The site on this protein-disulfide reductase from Bdelloidea poses a problem of mixed chemistry. A binder must cover oily side chains on helices and strands while also accommodating charged groups and polar backbone atoms.

Target sequence: MAGVAKLFDGHILDKSNRNVDLNHEKYQGKAIGLYFSAHWCPPCRGFTPILVDFYNKYGSEKNLEIIFISSDNDEESFNEYYQEMPWLTLDFKEREISS

Starting nanobody: QVQLVESGGGSVQPGESLRLSCQASGRGSDIASMAWYRQAPGKQRELVARILFSGKPEYGDSAWGRFTISRDNTRNTVYLQMTSLNVEDTAVYYCNGIAIFFNGGLGMEMYWGRGTQVTVSS

Computed backbone of the complex, before any changes:
């Protein structure tokens, strides 16, 4: 699990669009959840706010970090959807390559 | 595995109250969302109320002002307090839960109870 997340190291951004070093001390011992989702997916859009509530209550105090992996077709859709999320994301250019 | 078991249904007269319970077993503390849906004869299943892990509630149109959802995380149980019942509330009430798990990625799994009948008639 942690090893898969490290394949994207150097390409993970925070909400301020800054690169995140997953080797930093504050991520040590954290469970990393990869959230594959897209704005064009109606069931996904229904689940995201439930996951946000869970993350805000559980994740910050229970050693969980989430990384959004977008399957959106364009950056505008990605940006609109990511505004609803409080966690980290894979850089959109990397999502385009992986899709 | 998560199993949801409803109780508290029954027959009542208009204006009376009922309290439904749904107990989750197997993964109760990891359930991000618990909800009540209902399905009346000839109608589609509709959301009555939902409560998130934080305790934040959401109510469907049918519940407005009359029903209260709550959860007890120590008992892994969700409750629906129904007051001022009328004939239109006659339905099978289903418990729904959304569990979060980590297995090769973040996933969600939805569970349904078998339902409990609520009948309102004079």
């Amino acid at each position: 699990m942690a090893g898969v997340a490290k394949l994207f190291d150097g390409h993970i951004l925070d909400k301020s669009n800054r690169n995140v070093d997953l080797n930093h001390e504050k991520y040590q011992g954290k469970a990393i959840g990869l959230y594959f989702s897209a704005h064009w997916c109606p069931p996904c859009r229904g689940f995201t706010p439930i996951l946000v509530d869970f993350y805000n209550k559980y994740g910050s105090e229970k050693n969980l970090e989430i990384i959004f992996i977008s399957s959106d077709n364009d950056e505008e859709s990605f940006n609109e959807y990511y505004q609803e999320m409080p966690w980290l994301t894979l850089d959109f250019k990397e999502r385009e390559i992986s899709s | 595995q998560v199993q949801l078991v409803e109780s508290g249904g029954g027959s009542v007269q208009p204006g009376e109250s009922l309290r439904l319970s749904c107990q989750a077993s197997g993964r109760g503390s990891d359930i991000a969302s618990m909800a009540w849906y209902r399905q009346a004869p000839g109608k589609q299943r509709e959301l009555v109320a939902r409560i998130l892990f934080s305790g934040k509630p959401e109510y469907g149109d049918s519940a407005w002002g009359r029903f209260t959802i709550s959860r007890d995380n120590t008992r892994n149980t969700v409750y629906l307090q129904m007051t001022s019942l009328n004939v239109e509330d006659t339905a099978v009430y289903y418990c729904n839960g959304i569990a979060i798990f980590f297995n090769g990625g973040l996933g969600m799994e939805m569970y349904w109870g078998r339902g409990t009948q609520v009948t309102v008639s004079s």

All structures and binding outcomes here are predictions from modeled interfaces, and none is measured. Numbering runs sequentially along each chain, without an antibody scheme. Edited residues always belong to the binder, and each trial is compared with the running best, initially the starting nanobody.

Q: Ile98 rests on target Phe47, while Leu106 contacts target Gly33, Tyr35, Leu51 and Ile66 and shares a backbone hydrogen bond with target Leu34. What follows from Ile98 to Ala and Leu106 to Glu?

A: Predicted affinity decreases, and the start is kept. Ala98 only grazes target Phe47, and Glu106 finds no lasting contact. Alanine is probably too short, and a charged side chain ill suited to an oily pocket.

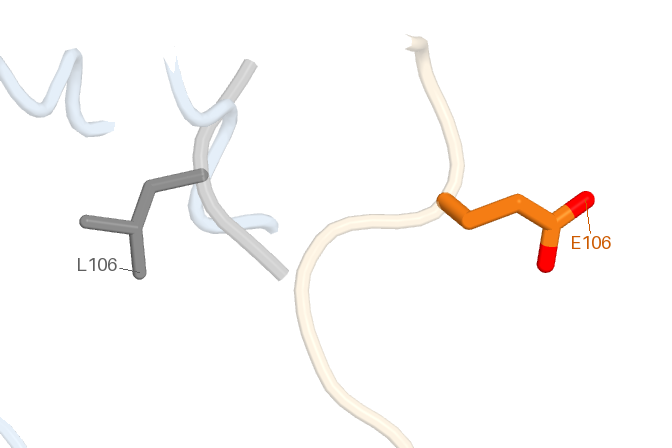
Leu106 to Glu, with the old binder overlaid on the new pose; close-ups show old side chains in gray, new ones in orange and any nearby target residues in blue. Only one of the repeated predictions is pictured each time, with dashes for its possible hydrogen bonds; the text goes by what most predictions agree on, which may be fewer bonds.

Q: Leu52 lies against target Ile50 and Asp53, and Ser54 hydrogen-bonds to that aspartate through backbone and side chain. What about Leu52 to Tyr with Ser54 to Pro?

A: The pair is predicted to weaken binding greatly and is dropped. No reliable pose emerges, but proline lacks both of serine's hydrogen-bond donors, a plausible cost.

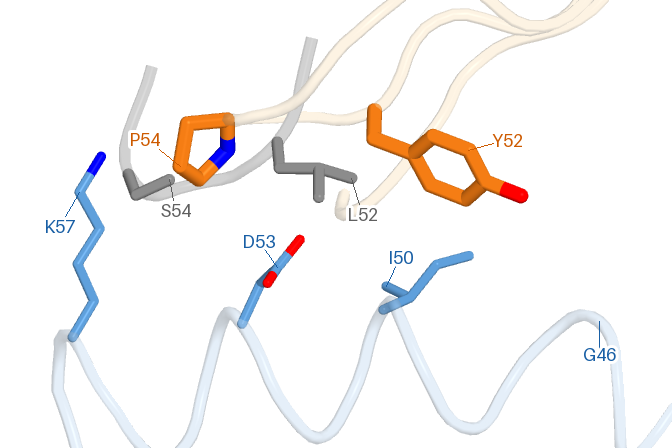
Leu52 to Tyr and Ser54 to Pro near target Ile50, Asp53 and Lys57.

Q: Ser54 bonds to target Asp53, whereas Met110 has no regular partner. How do Ser54 to Arg and Met110 to Asn fare?

A: They are expected to reduce affinity and are discarded. The pose is uncertain, though arginine may be too long to replace serine, despite its complementary charge.

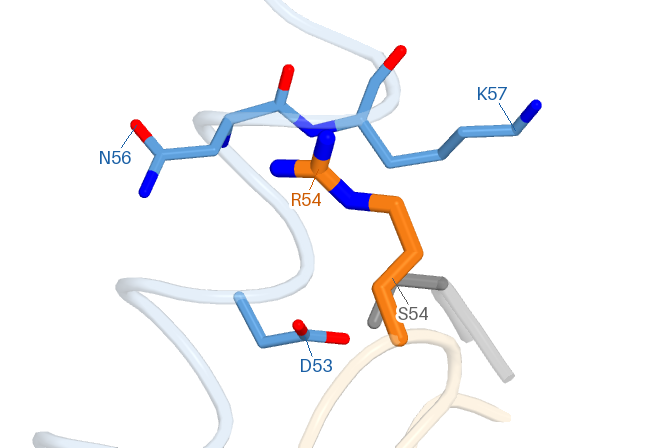
Ser54 to Arg near target Asp53, Asn56 and Lys57.

Q: Leu52 touches target Ile50 and Asp53, Phe53 meets target Asp53, Phe54 and Lys57, and Ile100 leans on target Phe54. What comes of Leu52 to Phe, Phe53 to Tyr and Ile100 to Arg?

A: Predicted affinity decreases sharply, so none is kept. Without a trustworthy pose the cause is unclear; placing arginine's charge on a nonpolar patch is one possibility.

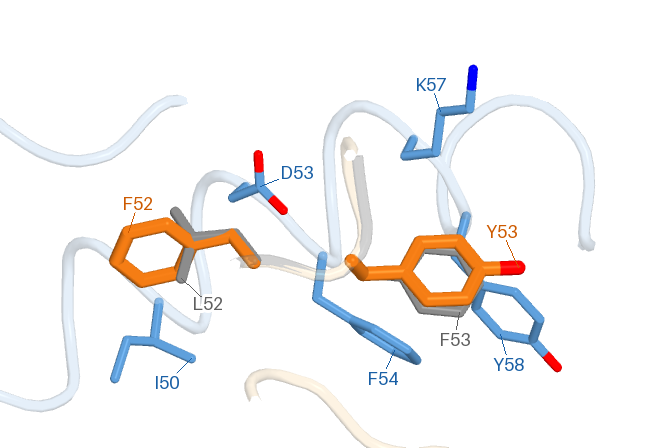
Leu52 to Phe and Phe53 to Tyr, overlaid on the earlier pose, by target Ile50, Asp53 and Phe54.

Q: With Leu52 on target Ile50 and Asp53, and Leu106 in the pocket by target Leu51 and Ile66, what do Leu52 to Met and Leu106 to Trp do?

A: They are predicted to diminish binding and are set aside. Met52 keeps the same partners. Trp106 reaches target Phe47 but misses Ile66, and binder Phe102 leaves target Gly33, suggesting that the large ring shifts CDR3.

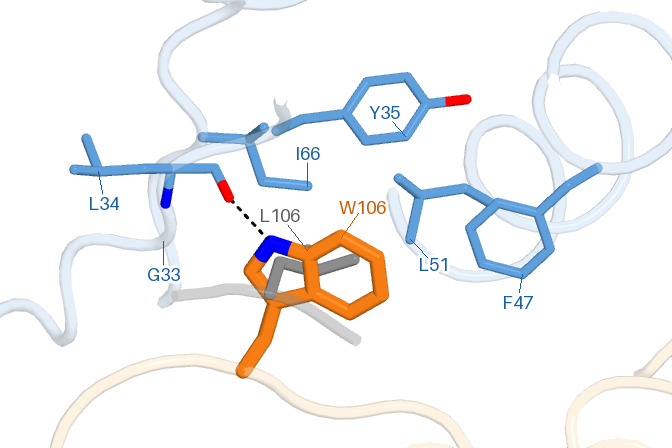
Leu106 to Trp among target Gly33, Leu34, Tyr35, Phe47, Leu51 and Ile66.

Q: Ile100 contacts target Phe54, and Met108 contacts target Phe47. What happens with Ile100 to Met and Met108 to Tyr?

A: Predicted affinity is about the same, and the start remains the running best. Met100 adds target Phe47 and Leu51, Tyr108 stays on Phe47, and binder Asp30 bonds to target Tyr58. These extra contacts bring no evident gain.

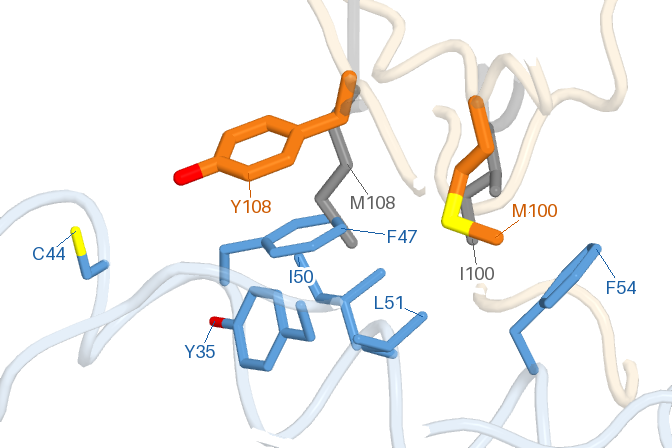
Ile100 to Met and Met108 to Tyr near target Phe47, Leu51 and Phe54.

Q: Ser54 bonds to target Asp53, Gly105 brushes target Leu34, and Met108 covers target Phe47. What of Ser54 to Asp, Gly105 to Tyr and Met108 to Leu?

A: The set is expected to reduce affinity greatly and is dropped. No dependable pose results, but the new aspartate would likely repel target Asp53.

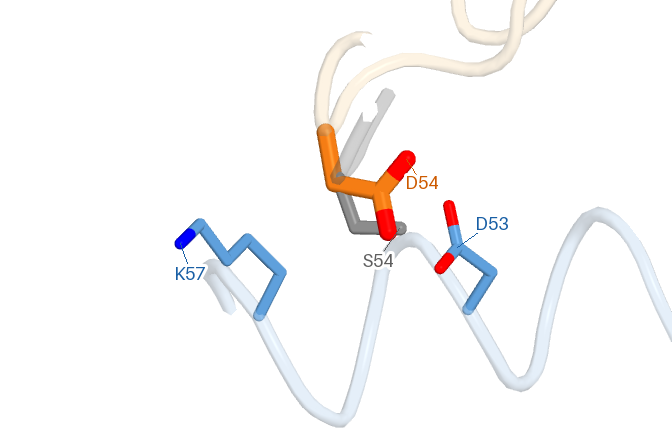
Ser54 to Asp beside target Asp53 and Lys57.

Q: Ser54 engages target Asp53, while Gly104 has no stable contact. What is the effect of Ser54 to Asp with Gly104 to Asp?

A: Predicted affinity falls steeply, and neither edit stays. The pose is again unresolved. Repulsion at position 54 is a plausible shared cause, although that edit is never isolated.

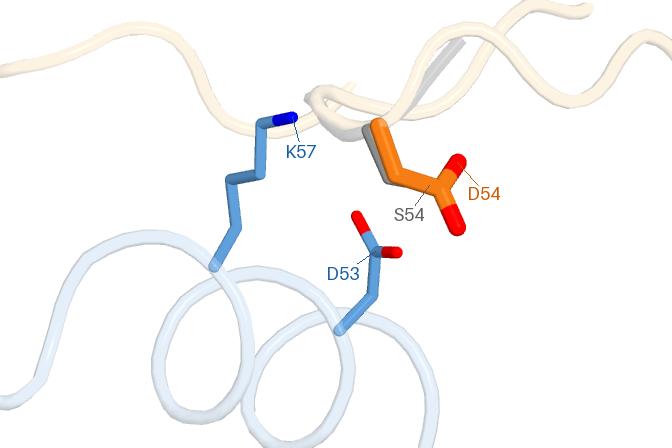
Ser54 to Asp next to target Asp53 and Lys57.

Q: Ser54 bonds to target Asp53, and Phe102 sits on target Gly33 and Leu64. How do Ser54 to Thr and Phe102 to Tyr compare?

A: They are predicted to weaken binding and are not retained. Thr54 preserves both hydrogen bonds and also touches target Lys57, while Tyr102 loses target Gly33. Either the added methyl or the added hydroxyl may spoil a close fit.

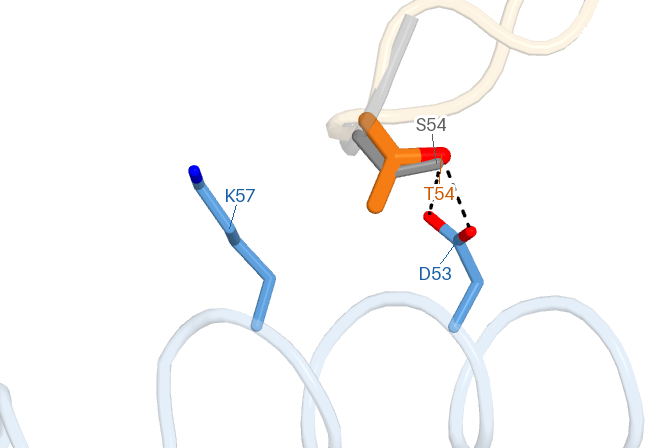
Ser54 to Thr with target Asp53 and Lys57.

Q: Gly104 has no consistent partner, and Gly105 only skims target Leu34. What results from Gly104 to Asp and Gly105 to Ile?

A: Predicted affinity increases, and both edits enter the running best. Asp104 touches target Val4 and forms a backbone hydrogen bond with target Leu34, Ile105 covers target Phe36, and binder Ile100 reaches target Leu51. Replacing two flexible glycines may settle the loop along the target strand while burying more nonpolar surface.

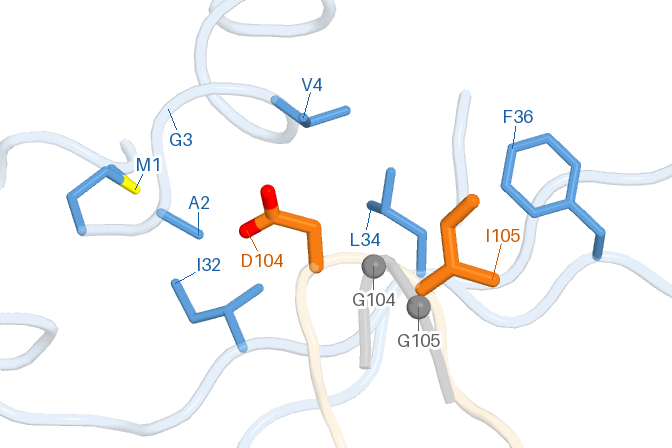
Gly104 to Asp and Gly105 to Ile near target Val4, Leu34 and Phe36.

Q: Arg50 has no steady partner, while Leu106 bonds to the target Leu34 backbone and contacts target Tyr35, Phe47, Leu51 and Ile66. What do Arg50 to Lys and Leu106 to Ile bring?

A: The pair is predicted to strengthen binding and is carried forward. Lys50 remains unengaged, while Ile106 keeps those contacts and adds packing against target Gly33 and Leu34. Isoleucine's preference for extended backbone may suit pairing with a strand.

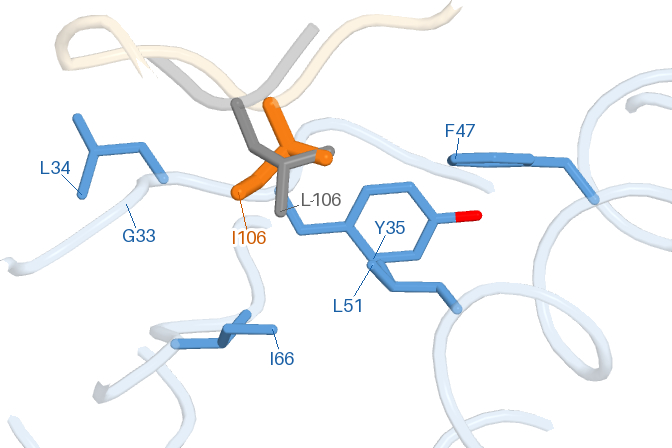
Leu106 to Ile among target Gly33, Leu34, Tyr35, Phe47, Leu51 and Ile66.

Q: Ser33 touches target Ile50, Phe53 meets target Asp53, Phe54, Lys57 and Tyr58, and Asp104 bonds to target Leu34. What about Ser33 to Lys, Phe53 to Trp and Asp104 to Gly?

A: Predicted binding hardly changes, so the running best stands. All three keep their partners. The bond to target Leu34 survives with glycine, so it does not require aspartate's side chain.

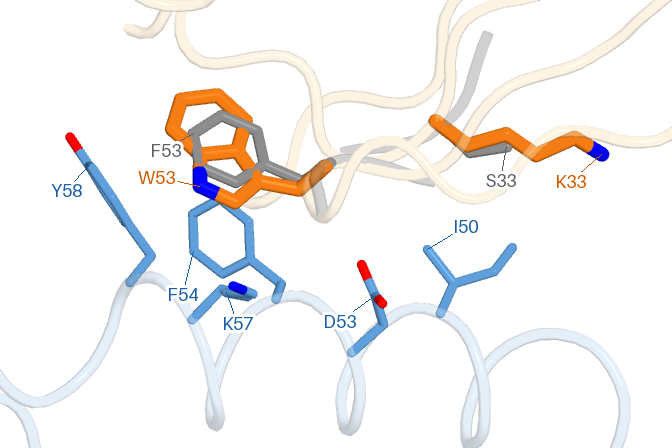
Ser33 to Lys and Phe53 to Trp by target Ile50, Phe54, Lys57 and Tyr58.

Q: Leu52 lies on target Asp53, and Ile98 on target Phe47. How do Leu52 to Ile and Ile98 to Val turn out?

A: They are expected to reduce affinity and are discarded. Both keep their partners, and binder Phe102 gains target Ile66, so the contacts do not explain the loss.

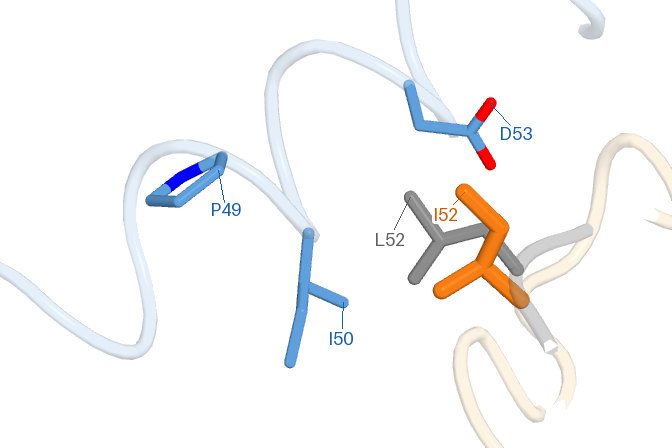
Leu52 to Ile near target Pro49, Ile50 and Asp53.

Q: Ile31 makes no regular contact, while Phe53 bonds to target Asp53 and touches target Phe54, Lys57 and Tyr58. What follows from Ile31 to Leu and Phe53 to Leu?

A: Together they are predicted to boost binding, and both are kept. Leu31 stays unengaged, and Leu53 retains every partner except target Lys57. Binder Phe102 trades target Phe54 for Ala31, Ile32 and Gly33, while binder Ala32 and Ile106 lose target Phe54 and Tyr35, respectively. The smaller residue at 53 may let CDR3 settle against the strand.

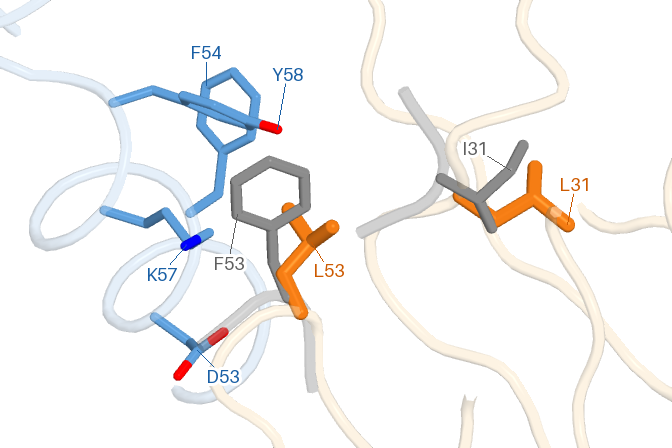
Ile31 to Leu and Phe53 to Leu, with target Asp53, Phe54, Lys57 and Tyr58.

Q: Asp104 touches target Val4, Ile106 contacts target Gly33, Leu51 and Ile66, and both bond to target Leu34. What comes of Asp104 to Ser and Ile106 to Leu?

A: Predicted affinity decreases, leaving the running best unchanged. The backbone bonds persist, but Leu106 shifts from target Gly33 toward Tyr35 and Phe47, and binder Phe102 loses target Ala31 and Ile32. This fits a preference for isoleucine at 106, although Ser104 may contribute.

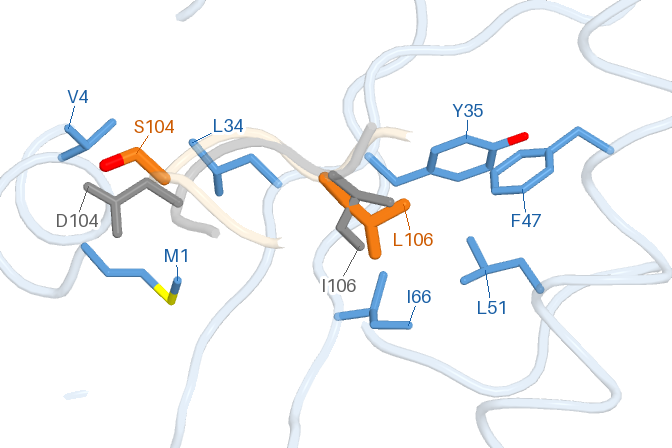
Asp104 to Ser and Ile106 to Leu near target Val4, Leu34, Tyr35 and Phe47.

Q: Gly55 has no lasting partner, Asn103 grazes target Ile32 and Gly33, and Met108 rests on target Phe47. What do Gly55 to Leu, Asn103 to Gly and Met108 to Tyr do?

A: They are expected to enhance affinity, and all join the running best. Leu55 stays unengaged, Gly103 only skims the strand, and Tyr108 remains on target Phe47. Such similar contacts leave the gain unexplained, though glycine may ease a bend in the loop.

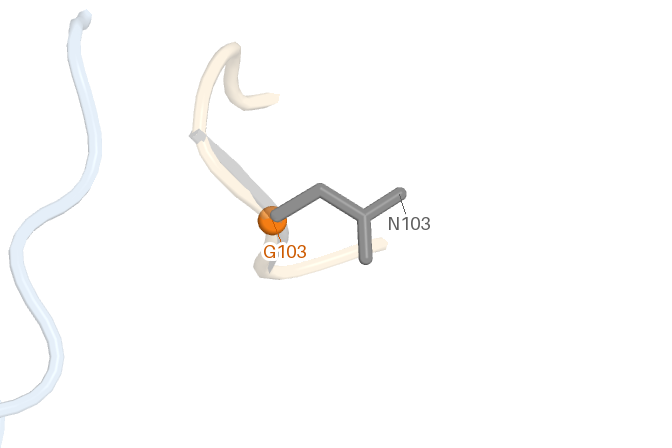
Asn103 to Gly, with no target residue near enough to draw.

Q: Leu53 and Ser54 bond to target Asp53, Leu53 also covers target Phe54, Lys57 and Tyr58, and Ile100 contacts target Phe47, Leu51 and Phe54. What of Leu53 to Asp, Ser54 to His and Ile100 to Val?

A: The trio is predicted to diminish binding greatly and is dropped. Binder Asp53 forms a salt bridge with target Lys57, but sits close to target Asp53 and loses both aromatic partners. His54 lacks serine's backbone bond, and Val100 misses target Leu51. Repulsion and lost packing probably outweigh the salt bridge.

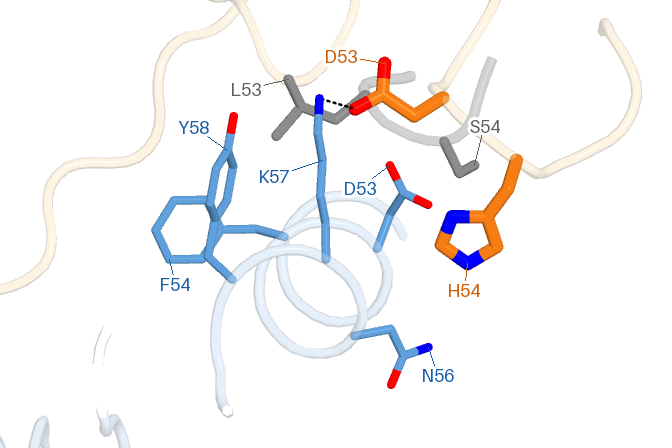
Leu53 to Asp and Ser54 to His near target Asp53, Phe54, Lys57 and Tyr58.

Q: Phe102 contacts target Ala31, Ile32, Gly33, Leu64 and Ile66, and Asp104 bonds to target Leu34. How do Phe102 to His and Asp104 to Tyr fare?

A: Predicted affinity decreases, and neither is kept. Tyr104 holds the backbone bond and touches target Val4, but His102 retains only target Leu64, moving toward Phe54 and Lys62. A polar ring probably suits this oily recess less well.

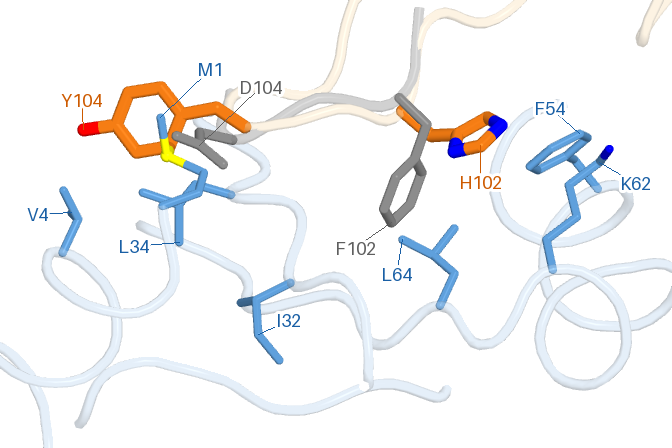
Phe102 to His and Asp104 to Tyr near target Val4, Leu34, Phe54, Lys62 and Leu64.

Q: Asp104 and Ile106 bond to target Leu34, with Ile106 also against target Gly33, Leu51 and Ile66. What happens with Asp104 to Gln and Ile106 to Tyr?

A: The pair is predicted to weaken binding and is set aside. Gln104 adds a hydrogen bond to the target Val4 backbone, and Tyr106 keeps most contacts, but binder Phe102 leaves target Ala31, Ile32 and Gly33. As with tryptophan, a bulky ring at 106 may displace it.

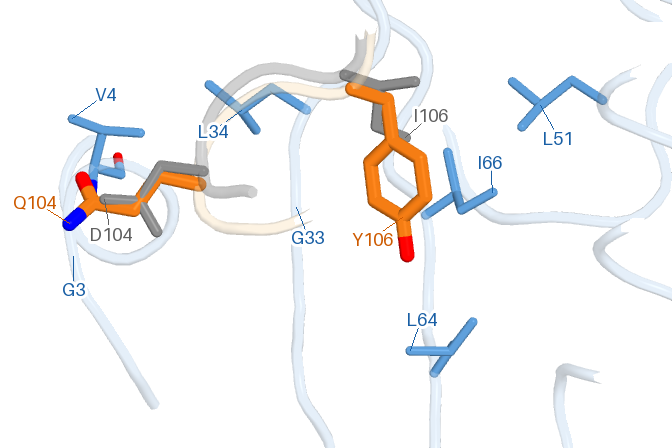
Asp104 to Gln and Ile106 to Tyr near target Val4, Gly33, Leu34, Leu51 and Ile66.

The overall best design carries Ile31 to Leu, Arg50 to Lys, Phe53 to Leu, Gly55 to Leu, Asn103 to Gly, Gly104 to Asp, Gly105 to Ile, Leu106 to Ile and Met108 to Tyr. Its interface is modeled with confidence, and its predicted affinity is far above that of the start.

Final nanobody: QVQLVESGGGSVQPGESLRLSCQASGRGSDLASMAWYRQAPGKQRELVAKILLSLKPEYGDSAWGRFTISRDNTRNTVYLQMTSLNVEDTAVYYCNGIAIFFGDIIGYEMYWGRGTQVTVSS

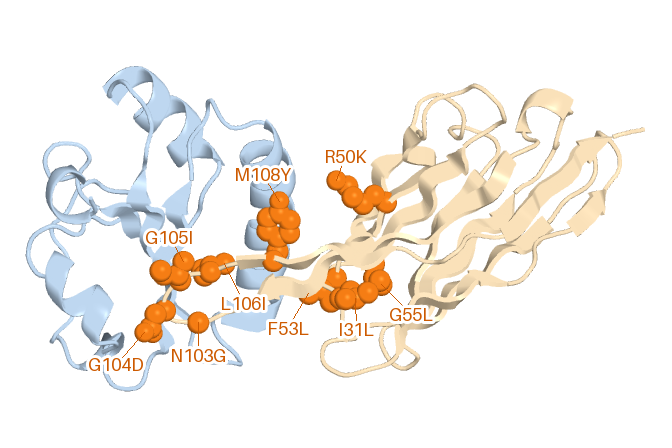
The final complex, with the target in pale blue, the binder in pale orange and side chains that differ from the start as orange spheres.

The predictions favor a CDR3 that pairs with the target Leu34 backbone through binder positions 104 and 106 and covers the surrounding surface with nonpolar side chains. These are Phe102 by target Gly33 and Leu64, Ile105 on target Phe36, and Ile106 against target Leu51 and Ile66. Binder Ile98, Ile100 and Tyr108 cover target Phe47. In CDR2, they favor leucines at 52 and 53 and a small hydrogen-bond donor, Ser54, facing target Asp53.

Because the edits come in groups, individual preferences remain inferences. The predictions argue against negative charge beside target Asp53, charge on the oily patches, shorter side chains at binder position 98, polar rings at 102 and bulky rings at 106.